Researcher: How does a helical binder cover a surface where greasy side chains lie among charged ones? That is the problem at this largely helical site on a bacterial RelE/ParE family toxin from a type II toxin-antitoxin system.

The target is: MRYSFHPEARLEFTEATMYYVEKSPSLGAAFYSEMEDAIKKIVENPELYRIIDEDVRRCLTKRFPYAVLYTIEDNYILLLAIMHCSRKPSYWKHRITPRSSSRTTHTPSSPR

The 83-residue starting minibinder is: QSEEEVKEKIRKARKEMRKFMDFIQDFQEEFNRIIEEGKEDEEKFKELKKIYRKIKERMMKIFNKLFEIFKKLLKELVKLAKQ

Here is the predicted structure of the unmutated complex.
């Protein structure tokens, strides 16, 4: 399954990674590797992690105080937040967009 | 290419991403000001809002390309750390 980052999650990923890169190249590499491993696990088995709120699921990293928050969309996975675990638990809720409205865009599929 | 050379490229890519996002945010704030000043004639700004939305979408695509470069450099750093 394909995945995409929410724009704010892209910034969070970048800033978090840069924080560790500035400490040392090896620490930055370790953080990036663990993030990519978490994303890979999510993509390979999207329902592995339980829903924590409003269809949002959470994958915790092992070595770093970060979580990957995501939703399963119709044909892709949306990485909603790269959350430092000290952040307010619901700070990301504005990132949840309503699913596309069915009342304006599509005719019903044929019956049968 | 050394770890320090890759780190410096990563630092530069992050700076460009931050600069570009700040530009996007400044663009949005200025647009919001313009719309608020003419709020009683919302129909007048309908075409301008459409153009604004298109430009913002294009800027976000560029931001995503910068992010992909940032990740590519991080992959390179991982390779060097494995050696």
């Amino acid at each position: 399954m394909r995945y995409s980052f929410h724009p704010e999650a892209r910034l969070e990923f970048t800033e978090a990674t840069m924080y560790y890169v500035e400490k040392s190249p090896s620490l930055g590499a370790a953080f990036y590797s663990e993030m990519e491993d978490a994303i890979k696990k999510i993509v390979e088995n999207p329902e592995l992690y339980r829903i924590i709120d409003e269809d949002v699921r959470r994958c915790l990293t092992k070595r770093f105080p970060y979580a990957v928050l995501y939703t399963i969309e119709d044909n892709y996975i949306l990485l909603l937040a790269i959350m430092h675990c000290s952040r307010k638990p619901s700070y990301w809720k504005h990132r949840i967009t309503p699913r596309s409205s069915s009342r304006t865009t599509h005719t019903p599929s044929s019956p049968r | 290419q050394s770890e320090e050379e890759v780190k410096e490229k990563i630092r530069k890519a992050r700076k460009e991403m931050r600069k570009f996002m700040d530009f996007i945010q400044d663009f949005q704030e200025e647009f919001n000001r313009i719309i608020e000043e003419g709020k009683e004639d919302e129909e007048k700004f309908k075409e301008l809002k459409k153009i604004y939305r298109k430009i913002k979408e294009r800027m976000m695509k560029i931001f995503n390309k910068l992010f992909e470069i940032f990740k590519k450099l991080l992959k390179e750093l991982v390779k060097l750390a494995k050696q």

Modeller: It meets the site with two helices. All structures and binding effects here are computed predictions, not laboratory measurements. Each round is compared with the template, the best design so far.

Researcher: What does F70L do in binder helix 2?

Modeller: It is predicted to bind far worse. F70 lies against target F13, T14 and T17, whereas leucine reaches only T14, and binder K71 loses target Y32. The broad ring probably fills space that leucine cannot, so F70 stays.

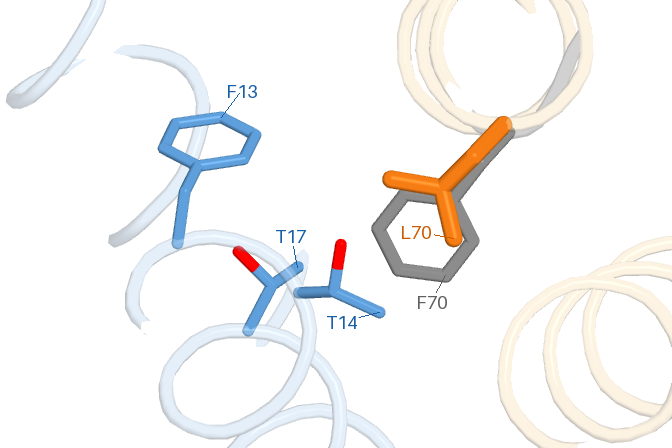
F70L beside target F13, T14 and T17, with the old side chain gray, the new one orange and target residues blue. Dashes in these pictures mark polar contacts in a single prediction; the text follows the consensus of the predictions, so the two can differ.

Researcher: And R14L in helix 1 with K75M in helix 2?

Modeller: Predicted affinity decreases, and the pair is dropped. Leucine keeps target T14 and M18 but trades the salt bridge to E15 for simple contact. Methionine, like lysine, meets target Y32. Contacts also shift elsewhere, and neither change can be blamed alone.

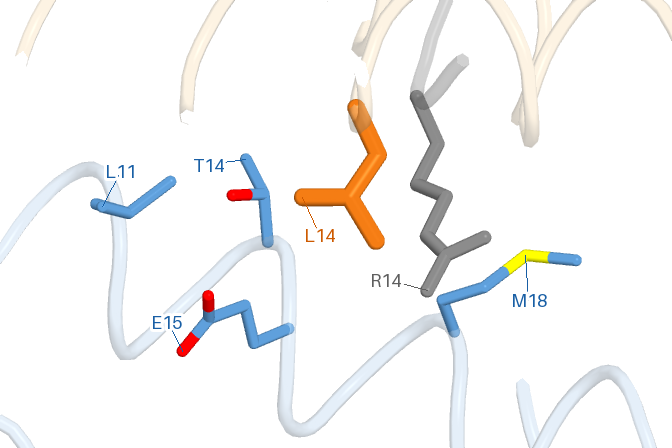
R14L with target L11, T14, E15 and M18.

Researcher: What about two tyrosines in helix 2, N64Y and L77Y?

Modeller: The modelled interaction gets weaker, so the template stands. Y64 touches target P7 and R10 but lacks asparagine's hydrogen bond to R10. Position 77 keeps target P25 and exchanges A29 for V21. The lost bond or the added bulk could be responsible.

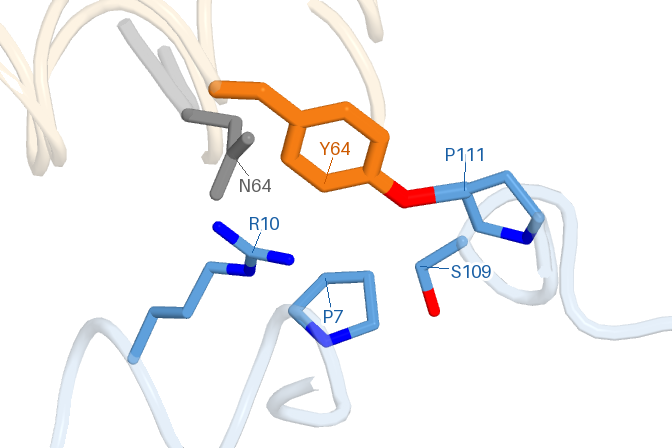
N64Y with target P7, R10, S109 and P111.

Researcher: How does K7I in helix 1 fare?

Modeller: It is predicted to bind better and becomes the template. Lysine lies against target V21 and E22, while isoleucine meets P25. Target M18 also gains binder F70 and loses binder R11. A branched hydrocarbon plausibly suits proline's nonpolar ring, with no charge to shield from water.

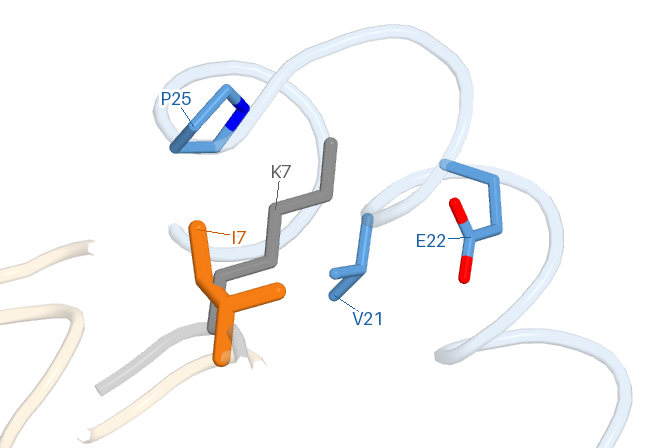
K7I with target V21, E22 and P25.

Researcher: What happens with K56H in helix 2?

Modeller: It is predicted to be neutral and is not kept. Lysine has no consistent partner, and histidine only grazes target P108, apparently too lightly to matter.

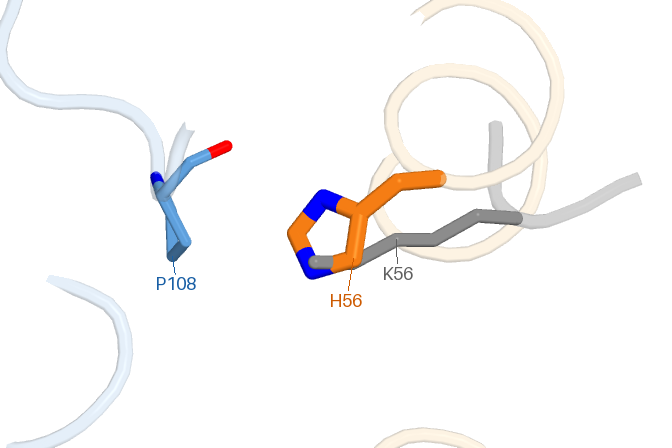
K56H with target P108.

Researcher: And R53H, a helical turn away?

Modeller: Predicted affinity is about the same, so R53 stays. Neither side chain makes lasting contact with the target.

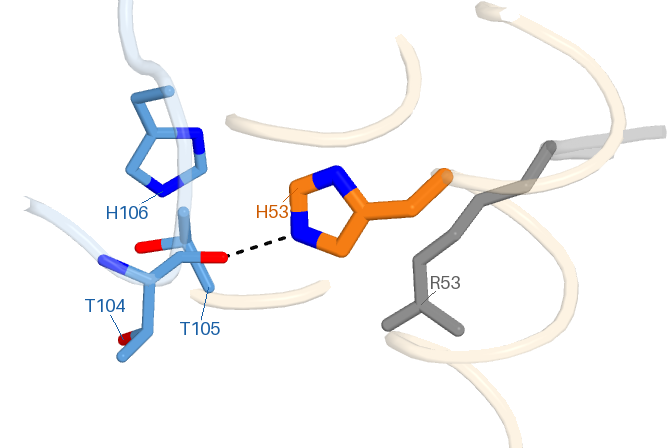
R53H with target T104, T105 and H106.

Researcher: What of E57M on the same helix?

Modeller: The modelled interaction is essentially unchanged, and E57 remains. Neither glutamate nor methionine engages the target, so the added hydrophobic surface seems to have nothing to cover.

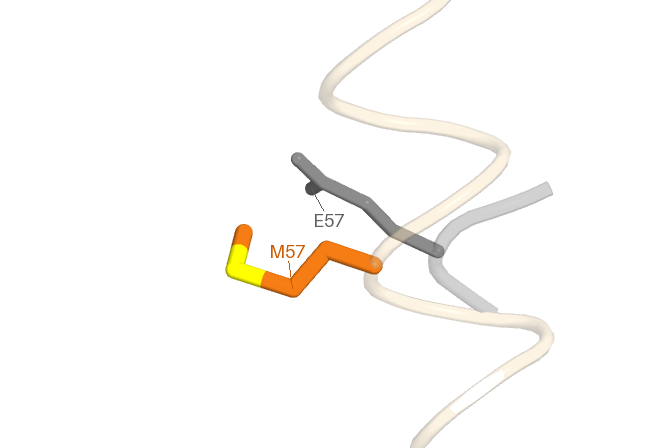
E57M, with no target residue near enough to draw.

Researcher: Suppose R14L is paired with L74M in helix 2?

Modeller: That is expected to enhance affinity, and both changes enter the template. L14 again gives up the salt bridge while touching target T14, E15 and M18. M74 keeps leucine's contacts with target T17 and Y32 and adds V21. Binder I7, R11 and M17 pick up target V21, M18 and R10 respectively, while binder F70 loses target M18 and binder K75 loses target Y32.

Methionine's longer, flexible chain may fit this nonpolar patch better. However, both the partner change and the template differ from the earlier R14L round, so neither change earns the credit alone.

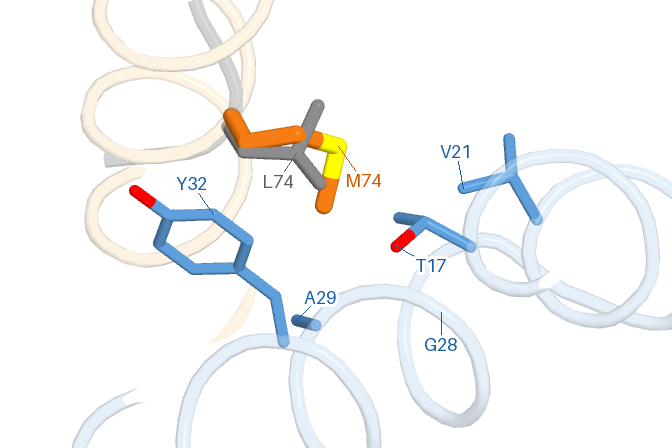
L74M with target T17, V21, G28, A29 and Y32.

Researcher: What does F67Y do in helix 2?

Modeller: It is predicted to be deleterious, so F67 stays. Tyrosine retains target F5, R10 and F13 and adds T14. On the other helix, though, binder M17 loses target R10 and L11, and binder M21 loses target E8. Accommodating the hydroxyl may shift how the binder sits.

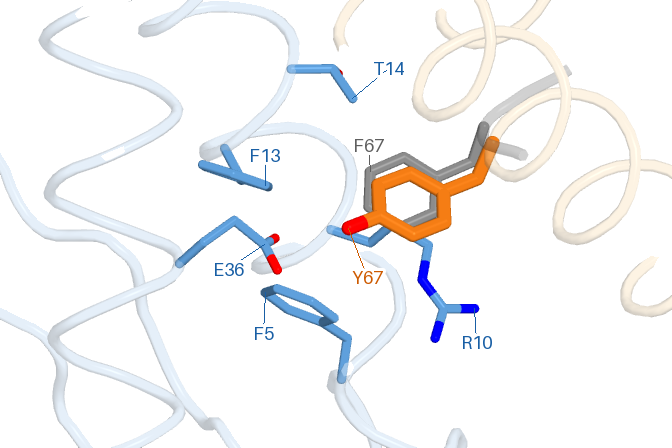
F67Y with target F5, R10, F13, T14 and E36.

Researcher: And F67K?

Modeller: Predicted affinity decreases sharply, and the change is discarded. The binder can no longer be placed reliably, so lysine's contacts are unknown. Replacing a ring that rests on target F5, R10 and F13 probably removes nonpolar packing and brings a positive charge near arginine.

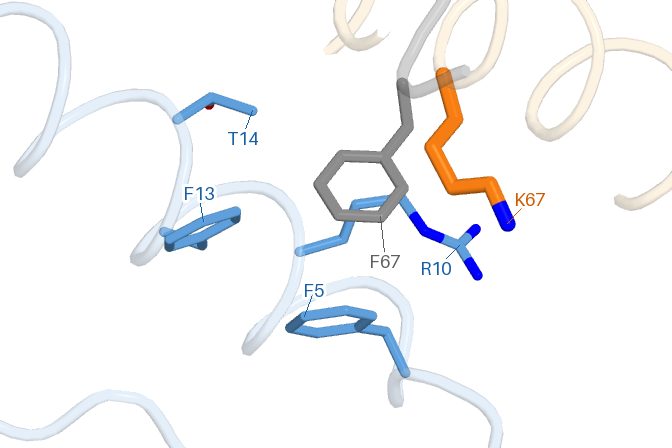
F67K with target F5, R10, F13 and T14.

Researcher: How about R18Q with Q28K, both in helix 1?

Modeller: The pair is predicted to be neutral and is not carried forward. Glutamine replaces the salt bridge to target E15 with a hydrogen bond, which may be an adequate substitute. Position 28 has no stable partner either way.

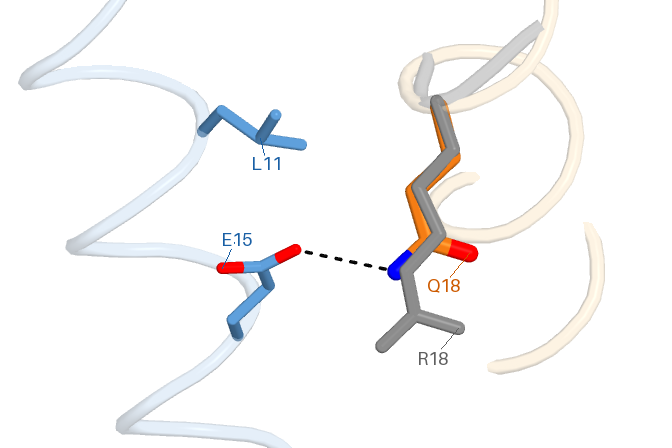
R18Q with target L11 and E15.

Researcher: What does K56H do on the current template?

Modeller: It is predicted to bind about equally well, so K56 remains. Neither residue holds a target contact here. Binder N64 gains packing against target R10, without evident benefit.

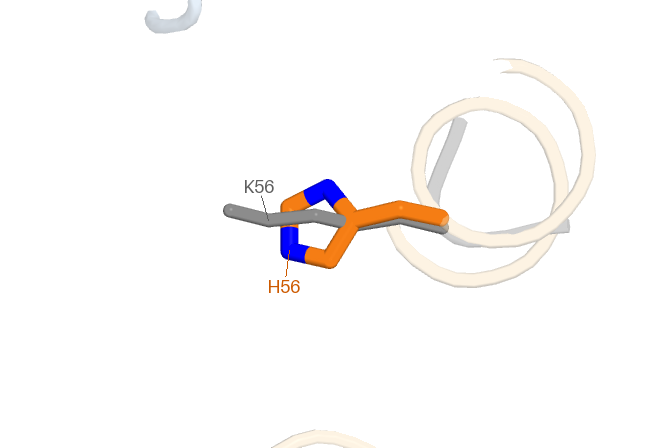
K56H, with the old binder laid onto the new pose and no target residue near enough to draw.

Researcher: And K49R with F67Y, both in helix 2?

Modeller: The pair is expected to reduce affinity and is dropped. Position 49 stays out of the interface. Y67 again adds target T14, while binder M17 and M21 lose the same contacts as before. Since F67Y alone behaves this way, it is the likely cause.

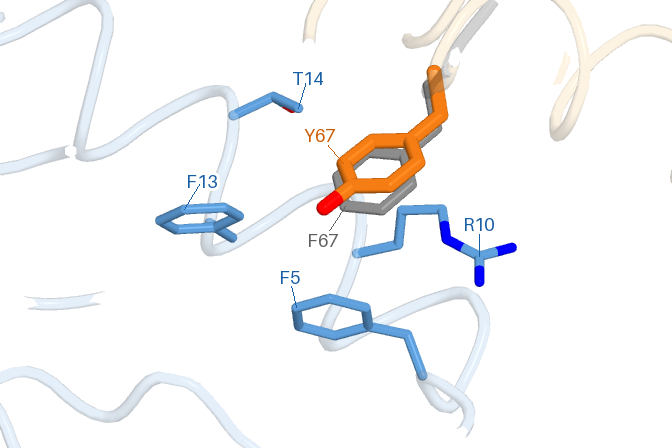
F67Y with target F5, R10, F13 and T14.

Researcher: What follows from E3F and I10W in helix 1?

Modeller: The modelled interaction gets much weaker, so neither is kept. Position 3 still meets target P25, and position 10 still meets target M18. Around them contacts rearrange: binder I7 leaves target P25 and gains M18, while binder R11 loses target M18 and binder M17 loses target R10. The larger rings may crowd the interface, but their effects cannot be separated.

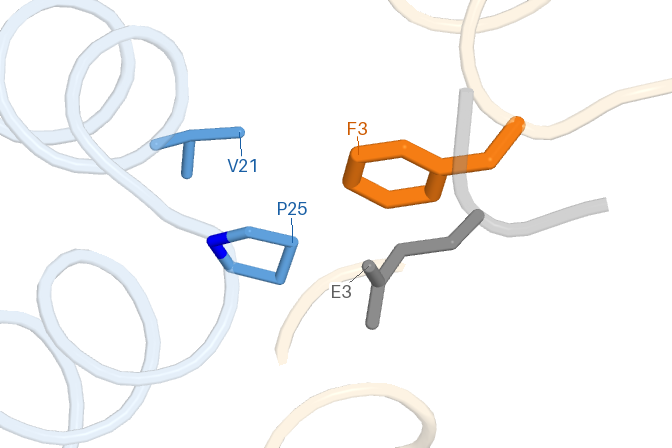
E3F with target V21 and P25, the old binder laid onto the new pose.

Researcher: What about K49R together with K56H?

Modeller: Predicted affinity hardly moves, and the template stands. Both helix 2 positions lack a regular target partner, before and after.

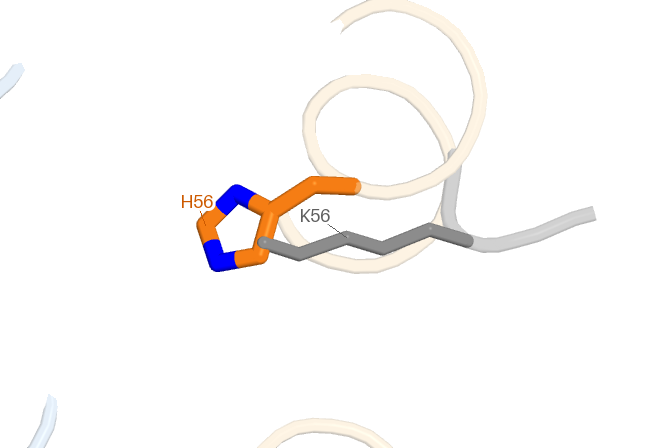
K56H, with no target residue near enough to draw.

Researcher: And A81I, near the end of helix 2?

Modeller: It is predicted to be neutral, so A81 stays. Alanine just brushes target S26 and A29, whereas isoleucine rests against P25 and A29. Binder E3 loses target P25 and binder L77 loses target V21, which may cancel the gain.

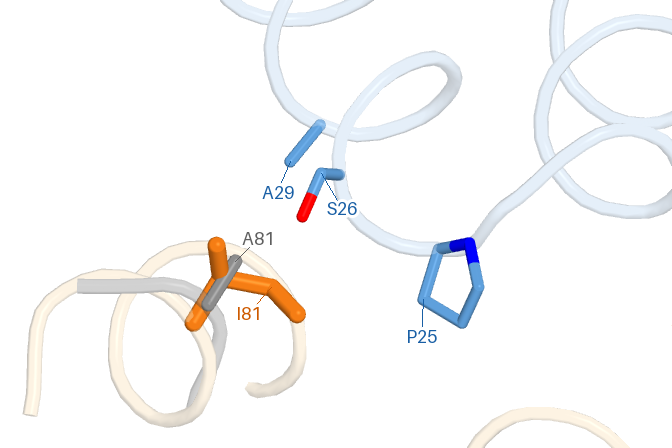
A81I with target P25, S26 and A29.

Researcher: How do F67V and L77I fare in helix 2?

Modeller: The design is predicted to bind far worse and is set aside. In the template, F67 meets target F5, R10 and F13, and L77 meets target V21. The variant has no dependable placement from which to read contacts. Losing the ring is a plausible cause, though both new residues are also beta-branched, which helices tolerate less well.

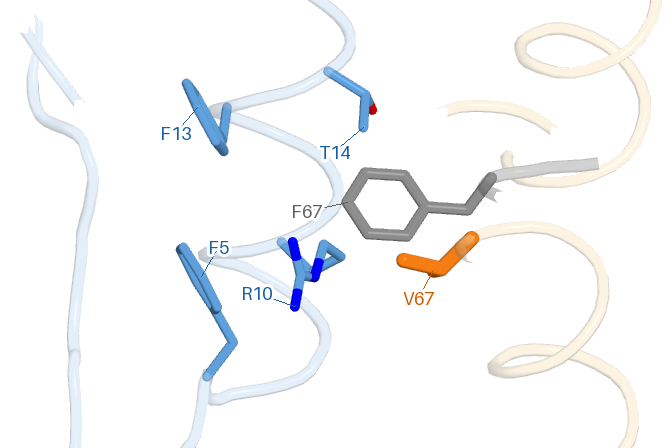
F67V with target F5, R10, F13 and T14.

Researcher: Which design comes out best overall?

Modeller: The one carrying K7I, R14L and L74M. It is predicted to bind far better than the start, with a confidently modelled interface.

Its sequence is: QSEEEVIEKIRKALKEMRKFMDFIQDFQEEFNRIIEEGKEDEEKFKELKKIYRKIKERMMKIFNKLFEIFKKLMKELVKLAKQ

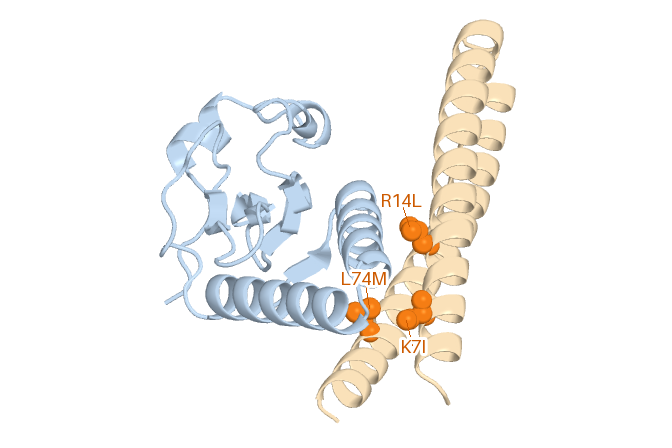
The final complex, with the target pale blue, the binder pale orange and side chains that differ from the start as orange spheres.

Researcher: So what does this target want from a binder?

Modeller: The predictions favor phenylalanines at binder positions 67 and 70, covering the patch around target F13. They also favor aliphatic or flexible nonpolar side chains along the target surface from T14 to Y32: isoleucine at binder position 7, and leucine at 14 together with methionine at 74. Polar contacts accompany this core, with binder R11, R18 and N64 meeting target E22, E15 and R10 respectively, although glutamine appears tolerated at 18.

They argue against tyrosine or lysine at 67, leucine at 70, the F67V and L77I combination, and the bulky aromatic pairs at 3 and 10 or 64 and 77. The changes at 28, 49, 53, 56 and 57, away from the interface, bring no predicted gain. Even within it, an added contact can cost existing ones, so the fit of both helices has to be judged together.